The target is a bacterial acylphosphatase: MQHVHLLVKGRVQGVGFRFSAQQKAKEFNITGWVRNRNDGSVEIEAEGQDEDMTSFIEAIKQGPSPYAKITDVDIDEASTLEGYKAFDIK

The starting antibody Fv, with VH and VL each numbered sequentially: VH: EVQLVQSGAEVKKPGASVKVSCKASGYLFGYFSYHWVRQAPGQGLEWIGGIDIENGETVYRRKFQGRVTMTADTSTSTVYMELSSLRSEDTAVYYCARLRSAVGLSVWGQGTLVTVSS VL: DVQVTQSPSSLSASVGDRVTITCRSSQSLIDIEGDNKLSWYLHKPGKAPQLLIYEGTNRFSGVPDRFSGSGSGTDFTLTISSLQPEDFATYYCMQYVSEPLTFGQGTKVEIK

A model of the two together, with the target as the first chain:
Amino acid sequence: MQHVHLLVKGRVQGVGFRFSAQQKAKEFNITGWVRNRNDGSVEIEAEGQDEDMTSFIEAIKQGPSPYAKITDVDIDEASTLEGYKAFDIK
Amino acid sequence: EVQLVQSGAEVKKPGASVKVSCKASGYLFGYFSYHWVRQAPGQGLEWIGGIDIENGETVYRRKFQGRVTMTADTSTSTVYMELSSLRSEDTAVYYCARLRSAVGLSVWGQGTLVTVSS
Amino acid sequence: DVQVTQSPSSLSASVGDRVTITCRSSQSLIDIEGDNKLSWYLHKPGKAPQLLIYEGTNRFSGVPDRFSGSGSGTDFTLTISSLQPEDFATYYCMQYVSEPLTFGQGTKVEIK
Repeated sequence: MQHVHLLVKGRVQGVGFRFSAQQKAKEFNITGWVRNRNDGSVEIEAEGQDEDMTSFIEAIKQGPSPYAKITDVDIDEASTLEGYKAFDIK
Repeated sequence: EVQLVQSGAEVKKPGASVKVSCKASGYLFGYFSYHWVRQAPGQGLEWIGGIDIENGETVYRRKFQGRVTMTADTSTSTVYMELSSLRSEDTAVYYCARLRSAVGLSVWGQGTLVTVSS
Repeated sequence: DVQVTQSPSSLSASVGDRVTITCRSSQSLIDIEGDNKLSWYLHKPGKAPQLLIYEGTNRFSGVPDRFSGSGSGTDFTLTISSLQPEDFATYYCMQYVSEPLTFGQGTKVEIK
């Protein structure tokens, strides 16, 4: 069980990214949340099993929405679990 | 929490080689680049080079090109830096560090002292 | 290559003093996303460097409020609003907009 923080940069707001990320999280049994930041990036908190997390991160890096253009994904591993029960759009 | 644990101190003679290891904790080893930075006595921090684990690409500072090799073993989550043709001026503490694209070098190993003396 | 130059090379100060350290880059550190790729580190003998400030102005997790970063493009400043005994160390800026990654030469903050 991992807790991961992602900061996604590029053309990622206003393109269906958060909804698409939520759908990928459901597909891979990931809990957490996604939100837009004021700087134009998208922030994701994710919790899940190791292989599920890898699949989720790959889906995010490939662009879960056809209209998004990802230029960078910053990944950070958290040391503790928050215990998220669903994957929310904020 | 992510930690970087380096191999122990080394004493070498001029002309020898040294290989320093840096073991990363966690499951996401393959998503990062790892960089080596040294500090010689009385000097500042000096970047040596880096290896991107995801694609295997290496980049070395020009003055080390031809003397340094960085490799990785994904099965053990370990990166290596090998420096050859050692000289006394290569005496330094060698650090490995993990790069996060948003923040820079956020996690550092404890450092490895390499002493080159005759 | 992108060069960064710190000023001063050293300074003497007392506990409670306000300290400013500058970092100037040979070219803009603003990347394609509009972010300043400049970070500040604290380094004490026998310890690994510690990240203080990233992207020019953002305090890293766990870093006390007395540390702040300012500036953009080519000119950056680290400010320590009220020096504490644990703050006597050498400080480095580093650019990470492009490889090779380059550090400033360091600023040693000494007790007066």

All structures and outcomes here are computed predictions, untested by experiment.

The first candidate is VH R98N/R100Y, in CDR-H3. R98 forms a salt bridge with target E77, and R100 with D74 and D76 on the same target strand. The change is predicted to hurt binding, so the starting design remains the parent sequence. No reliable pose emerges, but taking two positive charges away from an acidic strand is a likely cause.

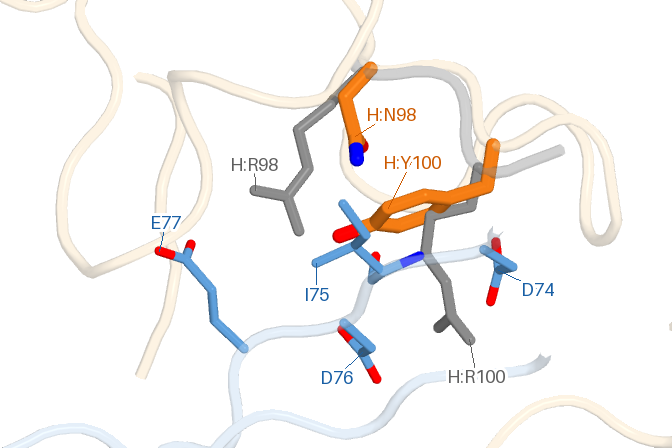
VH R98N/R100Y overlaid on the parent pose near target D74, D76 and E77, with old side chains gray, new ones orange and target residues blue. These views use one predicted model apiece and draw its polar contacts as dashes; the text follows the consensus of the predictions, so the two can differ.

VH R100K/S101Y changes the arginine that pairs with target D74 and D76 and the serine that hydrogen-bonds to target D72. Swapping these in is expected to leave a weaker binder. The placement is uncertain. Lysine keeps the charge, so the cost may lie in losing arginine's forked tip, in the bulk at 101, or both.

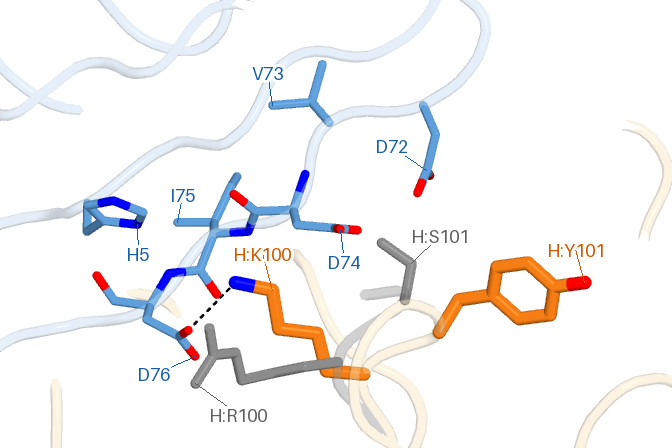
VH R100K/S101Y beside target D72, D74 and D76.

In CDR-H1, VH G26K/Y27P replaces a glycine that grazes target E77 and a tyrosine that rests against target Q2 and D50, with a backbone hydrogen bond to E77. The modelled interaction suffers, and no clear pose results. Proline lacks an amide hydrogen and glycine is unusually flexible, so either edit could distort the loop.

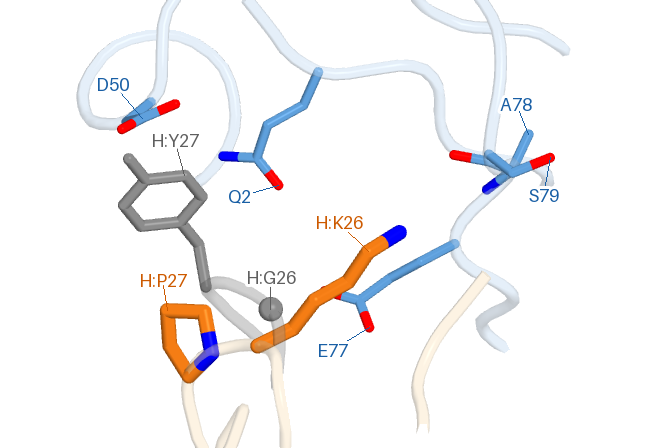
VH G26K/Y27P overlaid on the parent pose near target Q2, D50 and E77.

VH L28Y/F32H alters two hydrophobic CDR-H1 residues: L28 lies against target V4, I57 and E77, and F32 against target I75. In the prediction, the pair seems to diminish affinity. The new contacts are unresolved, though more polar side chains plausibly suit this largely nonpolar patch less well.

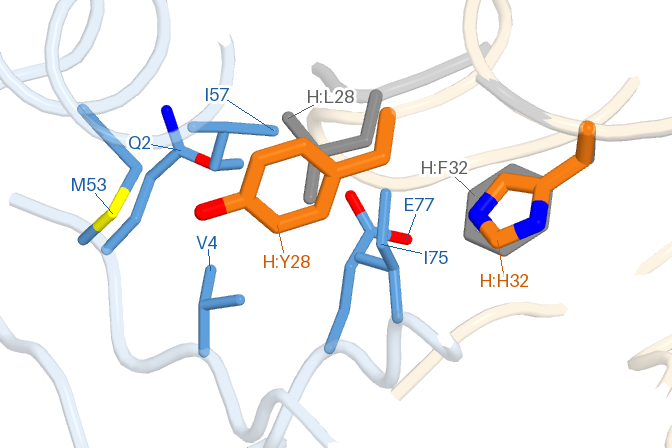
VH L28Y/F32H overlaid on the parent pose near target V4, I57, I75 and E77.

VH Y27Q alone replaces the ring that meets target Q2 and D50. Predicted affinity falls relative to the parent sequence, with no dependable pose. Glutamine can still make backbone hydrogen bonds, which suggests that the tyrosine side chain itself matters.

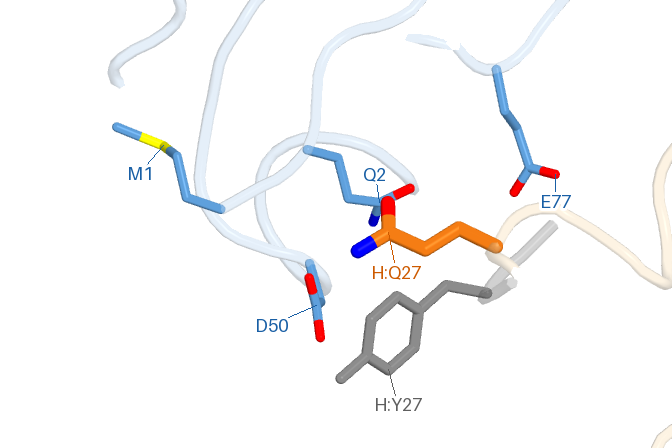
VH Y27Q overlaid on the parent pose near target Q2, D50 and E77.

VH R100N/VL K37Q removes the arginine bridging target D74 and D76 and a CDR-L1 lysine close to the like charge of target K9. Computed binding strength seems lower than for the parent sequence. The geometry is unsettled, but any relief of repulsion apparently fails to repay the lost salt bridges.

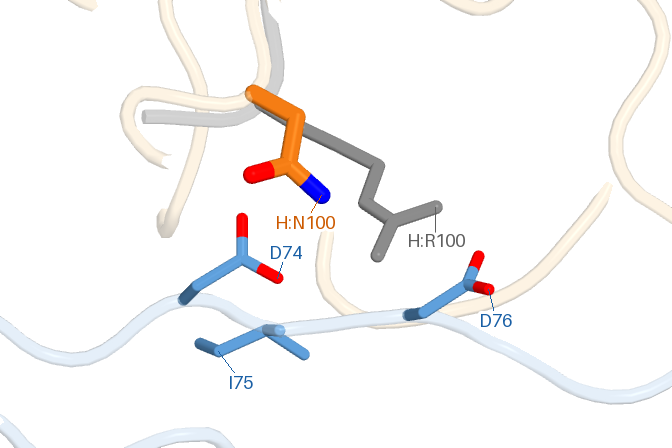
VH R100N overlaid on the parent pose near target D74 and D76.

VH R100M/VL D35G edits the same arginine along with the CDR-L1 aspartate that pairs with target K9. The change is predicted to hurt binding and gives no trustworthy pose. Methionine is long but uncharged, and glycine has no side chain, so ion pairs are probably lost at both sites.

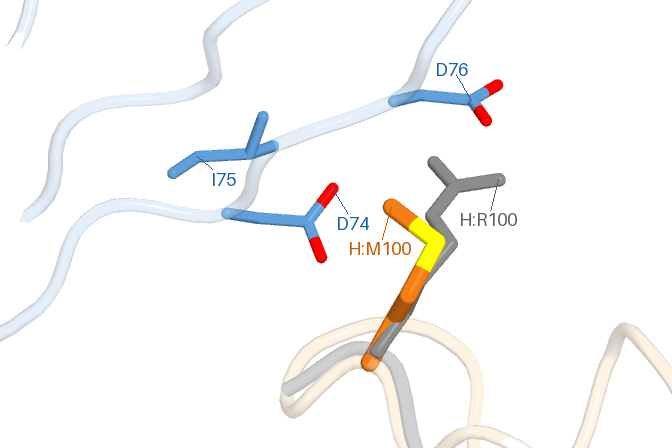
VH R100M overlaid on the parent pose near target D74 and D76.

VH Y27N/R98G replaces the ring beside target Q2 and D50 and the arginine paired with target E77. These swaps are expected to make the antibody a weaker binder. It cannot be placed with confidence, and lost ring packing, lost charge or a looser CDR-H3 could each contribute.

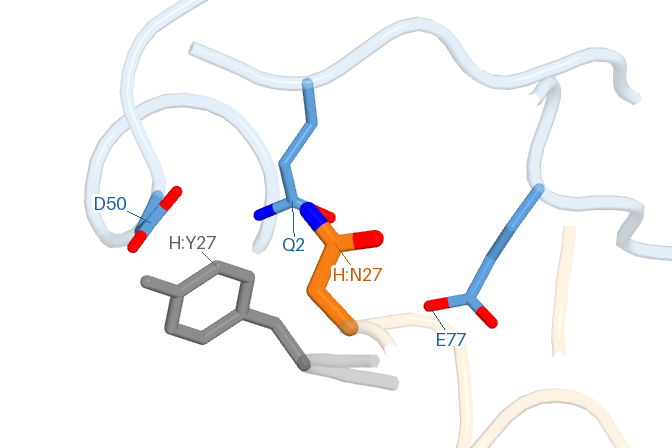
VH Y27N overlaid on the parent pose near target Q2, D50 and E77.

VL E33N/E99T removes two negative charges. E33, in CDR-L1, touches target K9 and hydrogen-bonds to target T71, while E99, in CDR-L3, has no consistent target contact. The modelled interaction benefits, and both edits enter the parent sequence. N33 keeps the same partners, T99 gains none, and VH Y27 loses touch with target D50, so the contacts do not explain the gain. A less negative binder may simply suit this acidic surface.

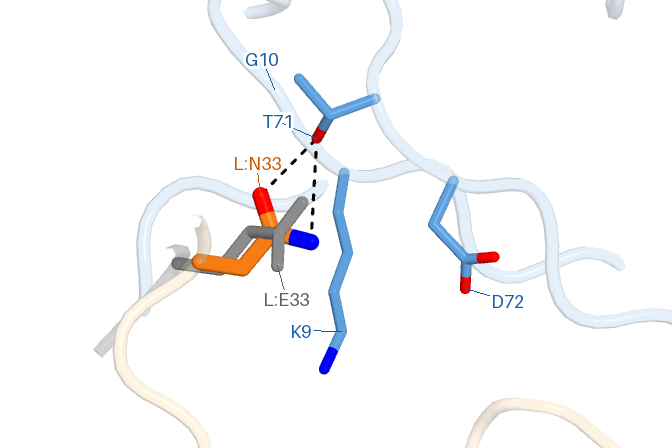
VL E33N beside target K9, G10, T71 and D72.

VH Y31F removes the hydroxyl from a CDR-H1 ring that lies against target I57, E58 and I75 and hydrogen-bonds to E58. The edit seems to enhance predicted affinity and is carried forward. F31 keeps those packing partners and adds T54 and K61 on the target helix. VH Y27 regains target D50, and VH E54 no longer sits near the like charge of target E58. The plain ring probably settles better between helix and strand, outweighing the lost hydrogen bond.

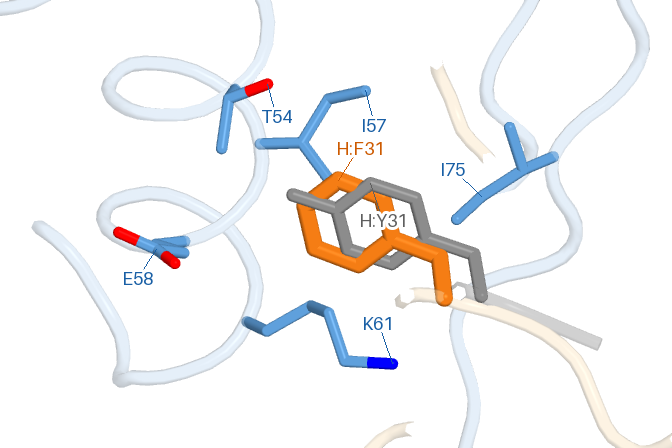
VH Y31F among target T54, I57, E58, K61 and I75.

VL N33L replaces the asparagine that touches target K9 and hydrogen-bonds to target T71. Computed affinity falls relative to the parent sequence, which keeps N33. Leucine still reaches K9 but cannot make the hydrogen bond that both glutamate and asparagine offer, the likely source of the loss.

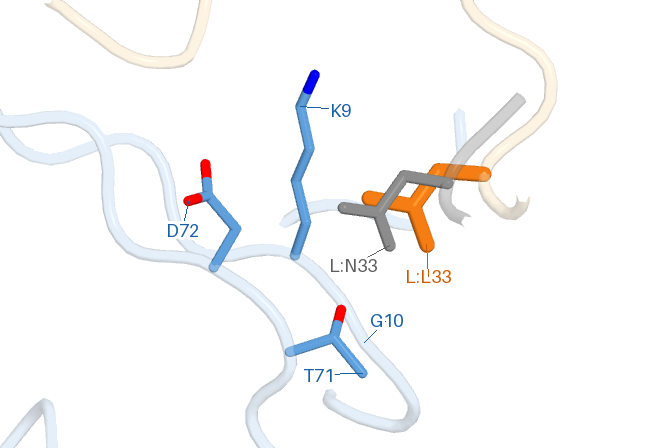
VL N33L beside target K9 and T71.

VH L28V/F31W shortens the leucine now touching target Q2, I57 and E77 and enlarges the ring lodged between the target helix and I75. Predicted binding strength seems far lower than for the parent sequence. No reliable pose is found. Valine may leave a gap while tryptophan crowds its neighbours, but their effects cannot be separated here.

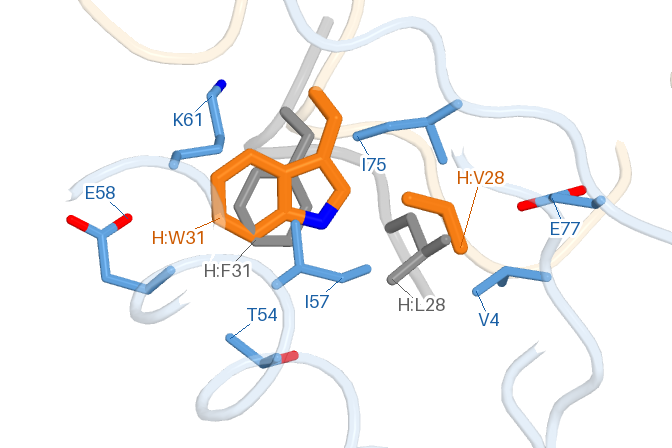
VH L28V/F31W among target V4, I57, E58, K61, I75 and E77.

VH G30K/E54Y changes a CDR-H1 glycine with no stable target contact and a CDR-H2 glutamate that forms a salt bridge with target K61. The change is predicted to help binding, and both edits join the parent sequence. K30 pairs with target E58, while Y54 hydrogen-bonds to E58 and lies against both E58 and K61. Giving this helix glutamate two partners plausibly outweighs the lost bridge to K61.

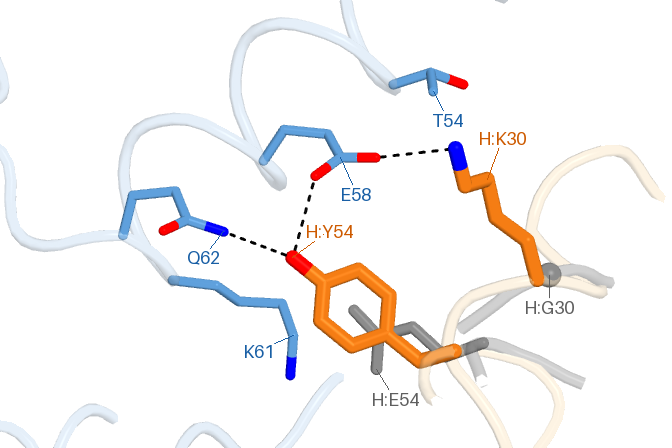
VH G30K/E54Y beside target T54, E58, K61 and Q62.

VH K30N/R100H replaces the lysine paired with target E58 and the arginine paired with target D74 and D76. Swapping these in is expected to leave a much weaker binder. The pose is uncertain, but asparagine is neutral and histidine mostly so, which probably costs salt bridges on both helix and strand.

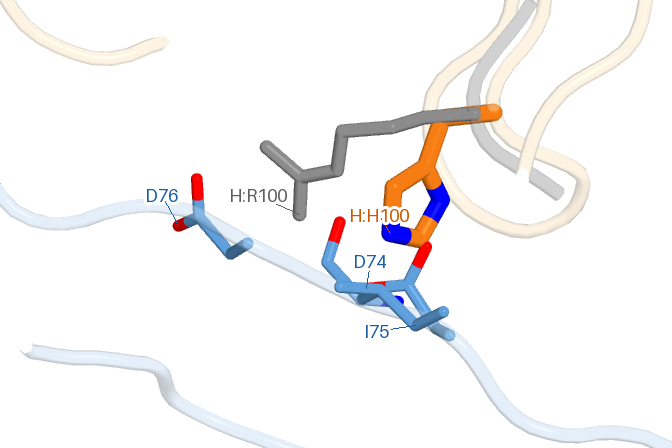
VH R100H overlaid on the parent pose near target D74 and D76.

VH F31W/Y54E edits two rings facing the target helix: F31 touches target T54, I57, E58, K61 and I75, and Y54 meets E58 and K61. The modelled interaction suffers. W31 keeps the same partners and E54 bridges to K61. VH V2 and Y27 pick up contacts with target E77, and Y27 bonds to the backbone of target H3, but Y27 leaves target D50 and VH L28 leaves target I57. The larger ring may be displacing CDR-H1.

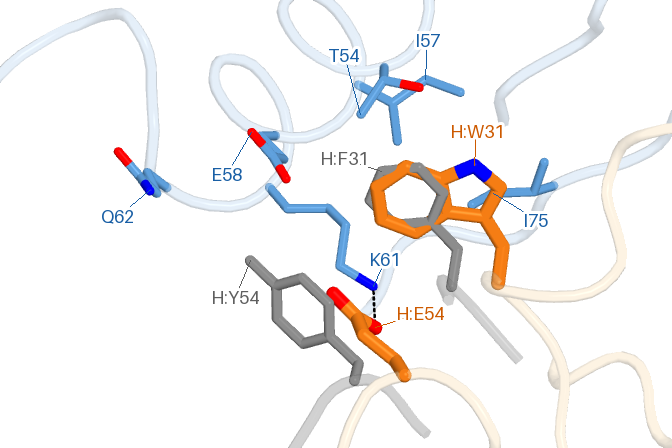
VH F31W/Y54E among target T54, I57, E58, K61 and I75.

VH R98Y alone replaces the CDR-H3 arginine that pairs with target E77. It seems to diminish computed affinity. Y98 only brushes target D76, and VH Y54 loses its hydrogen bond to target E58. New contacts from VH K30 to target T54 and from the VH S101 backbone to target D74 apparently cannot replace the salt bridge.

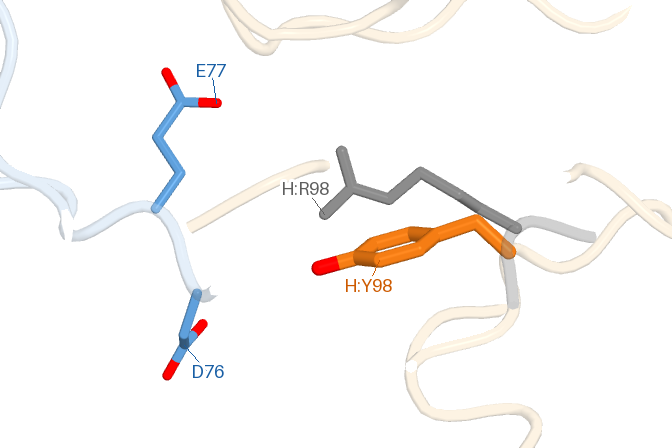
VH R98Y beside target D76 and E77.

VH Y54E/A102S changes the tyrosine on target E58 and K61 and a CDR-H3 alanine that touches target D74 and makes a backbone hydrogen bond to it. Predicted affinity stays about level, and the parent sequence is retained. S102 keeps alanine's contacts and E54 pairs with K61, while target K9 gains a salt bridge from VL E55 and a like-charged neighbour in VL K37. Unless these other changes mask a loss, VH 54 accepts either residue, which hints that K30 drives the gain from G30K/E54Y and W31 the loss from F31W/Y54E.

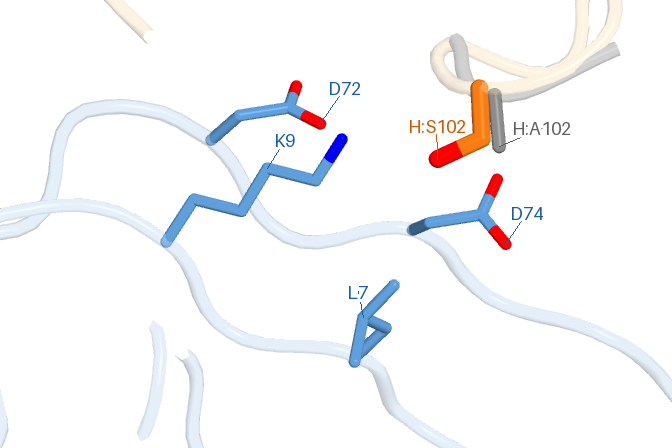
VH A102S beside target L7, K9, D72 and D74.

The best design carries VH G30K/Y31F/E54Y and VL E33N/E99T, has a confidently modelled interface, and is predicted to bind far better than the start: VH: EVQLVQSGAEVKKPGASVKVSCKASGYLFKFFSYHWVRQAPGQGLEWIGGIDIYNGETVYRRKFQGRVTMTADTSTSTVYMELSSLRSEDTAVYYCARLRSAVGLSVWGQGTLVTVSS VL: DVQVTQSPSSLSASVGDRVTITCRSSQSLIDINGDNKLSWYLHKPGKAPQLLIYEGTNRFSGVPDRFSGSGSGTDFTLTISSLQPEDFATYYCMQYVSTPLTFGQGTKVEIK

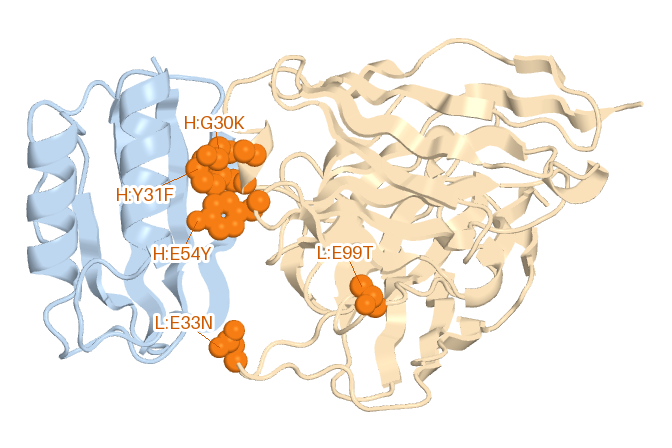
The whole final complex, with the target pale blue, the binder pale orange and side chains that differ from the start as orange spheres.

The predictions favor a binder that meets this target's acidic residues with positive charge: arginine at VH 98 for target E77, arginine at VH 100 for target D74 and D76, and lysine at VH 30 for target E58. Only R98 is tested alone, so the case for the others rests on paired edits and contacts. Small residues suit the rest of the strand, with serine at VH 101 bonding to target D72 and alanine or serine at VH 102 against D74.

Around target I57 and I75, they favor leucine at VH 28 and phenylalanine at VH 31 and 32, flanked by tyrosine at VH 27 near target D50. VH 54 appears to take tyrosine or glutamate beside target K61. At the target's K9 and T71 edge, the preferred design pairs a neutral hydrogen-bonding residue at VL 33 with aspartate at VL 35. The predictions argue against neutralizing the CDR-H3 arginines, removing the ring at VH 27, enlarging VH 31 to tryptophan, or making VL 33 purely hydrophobic.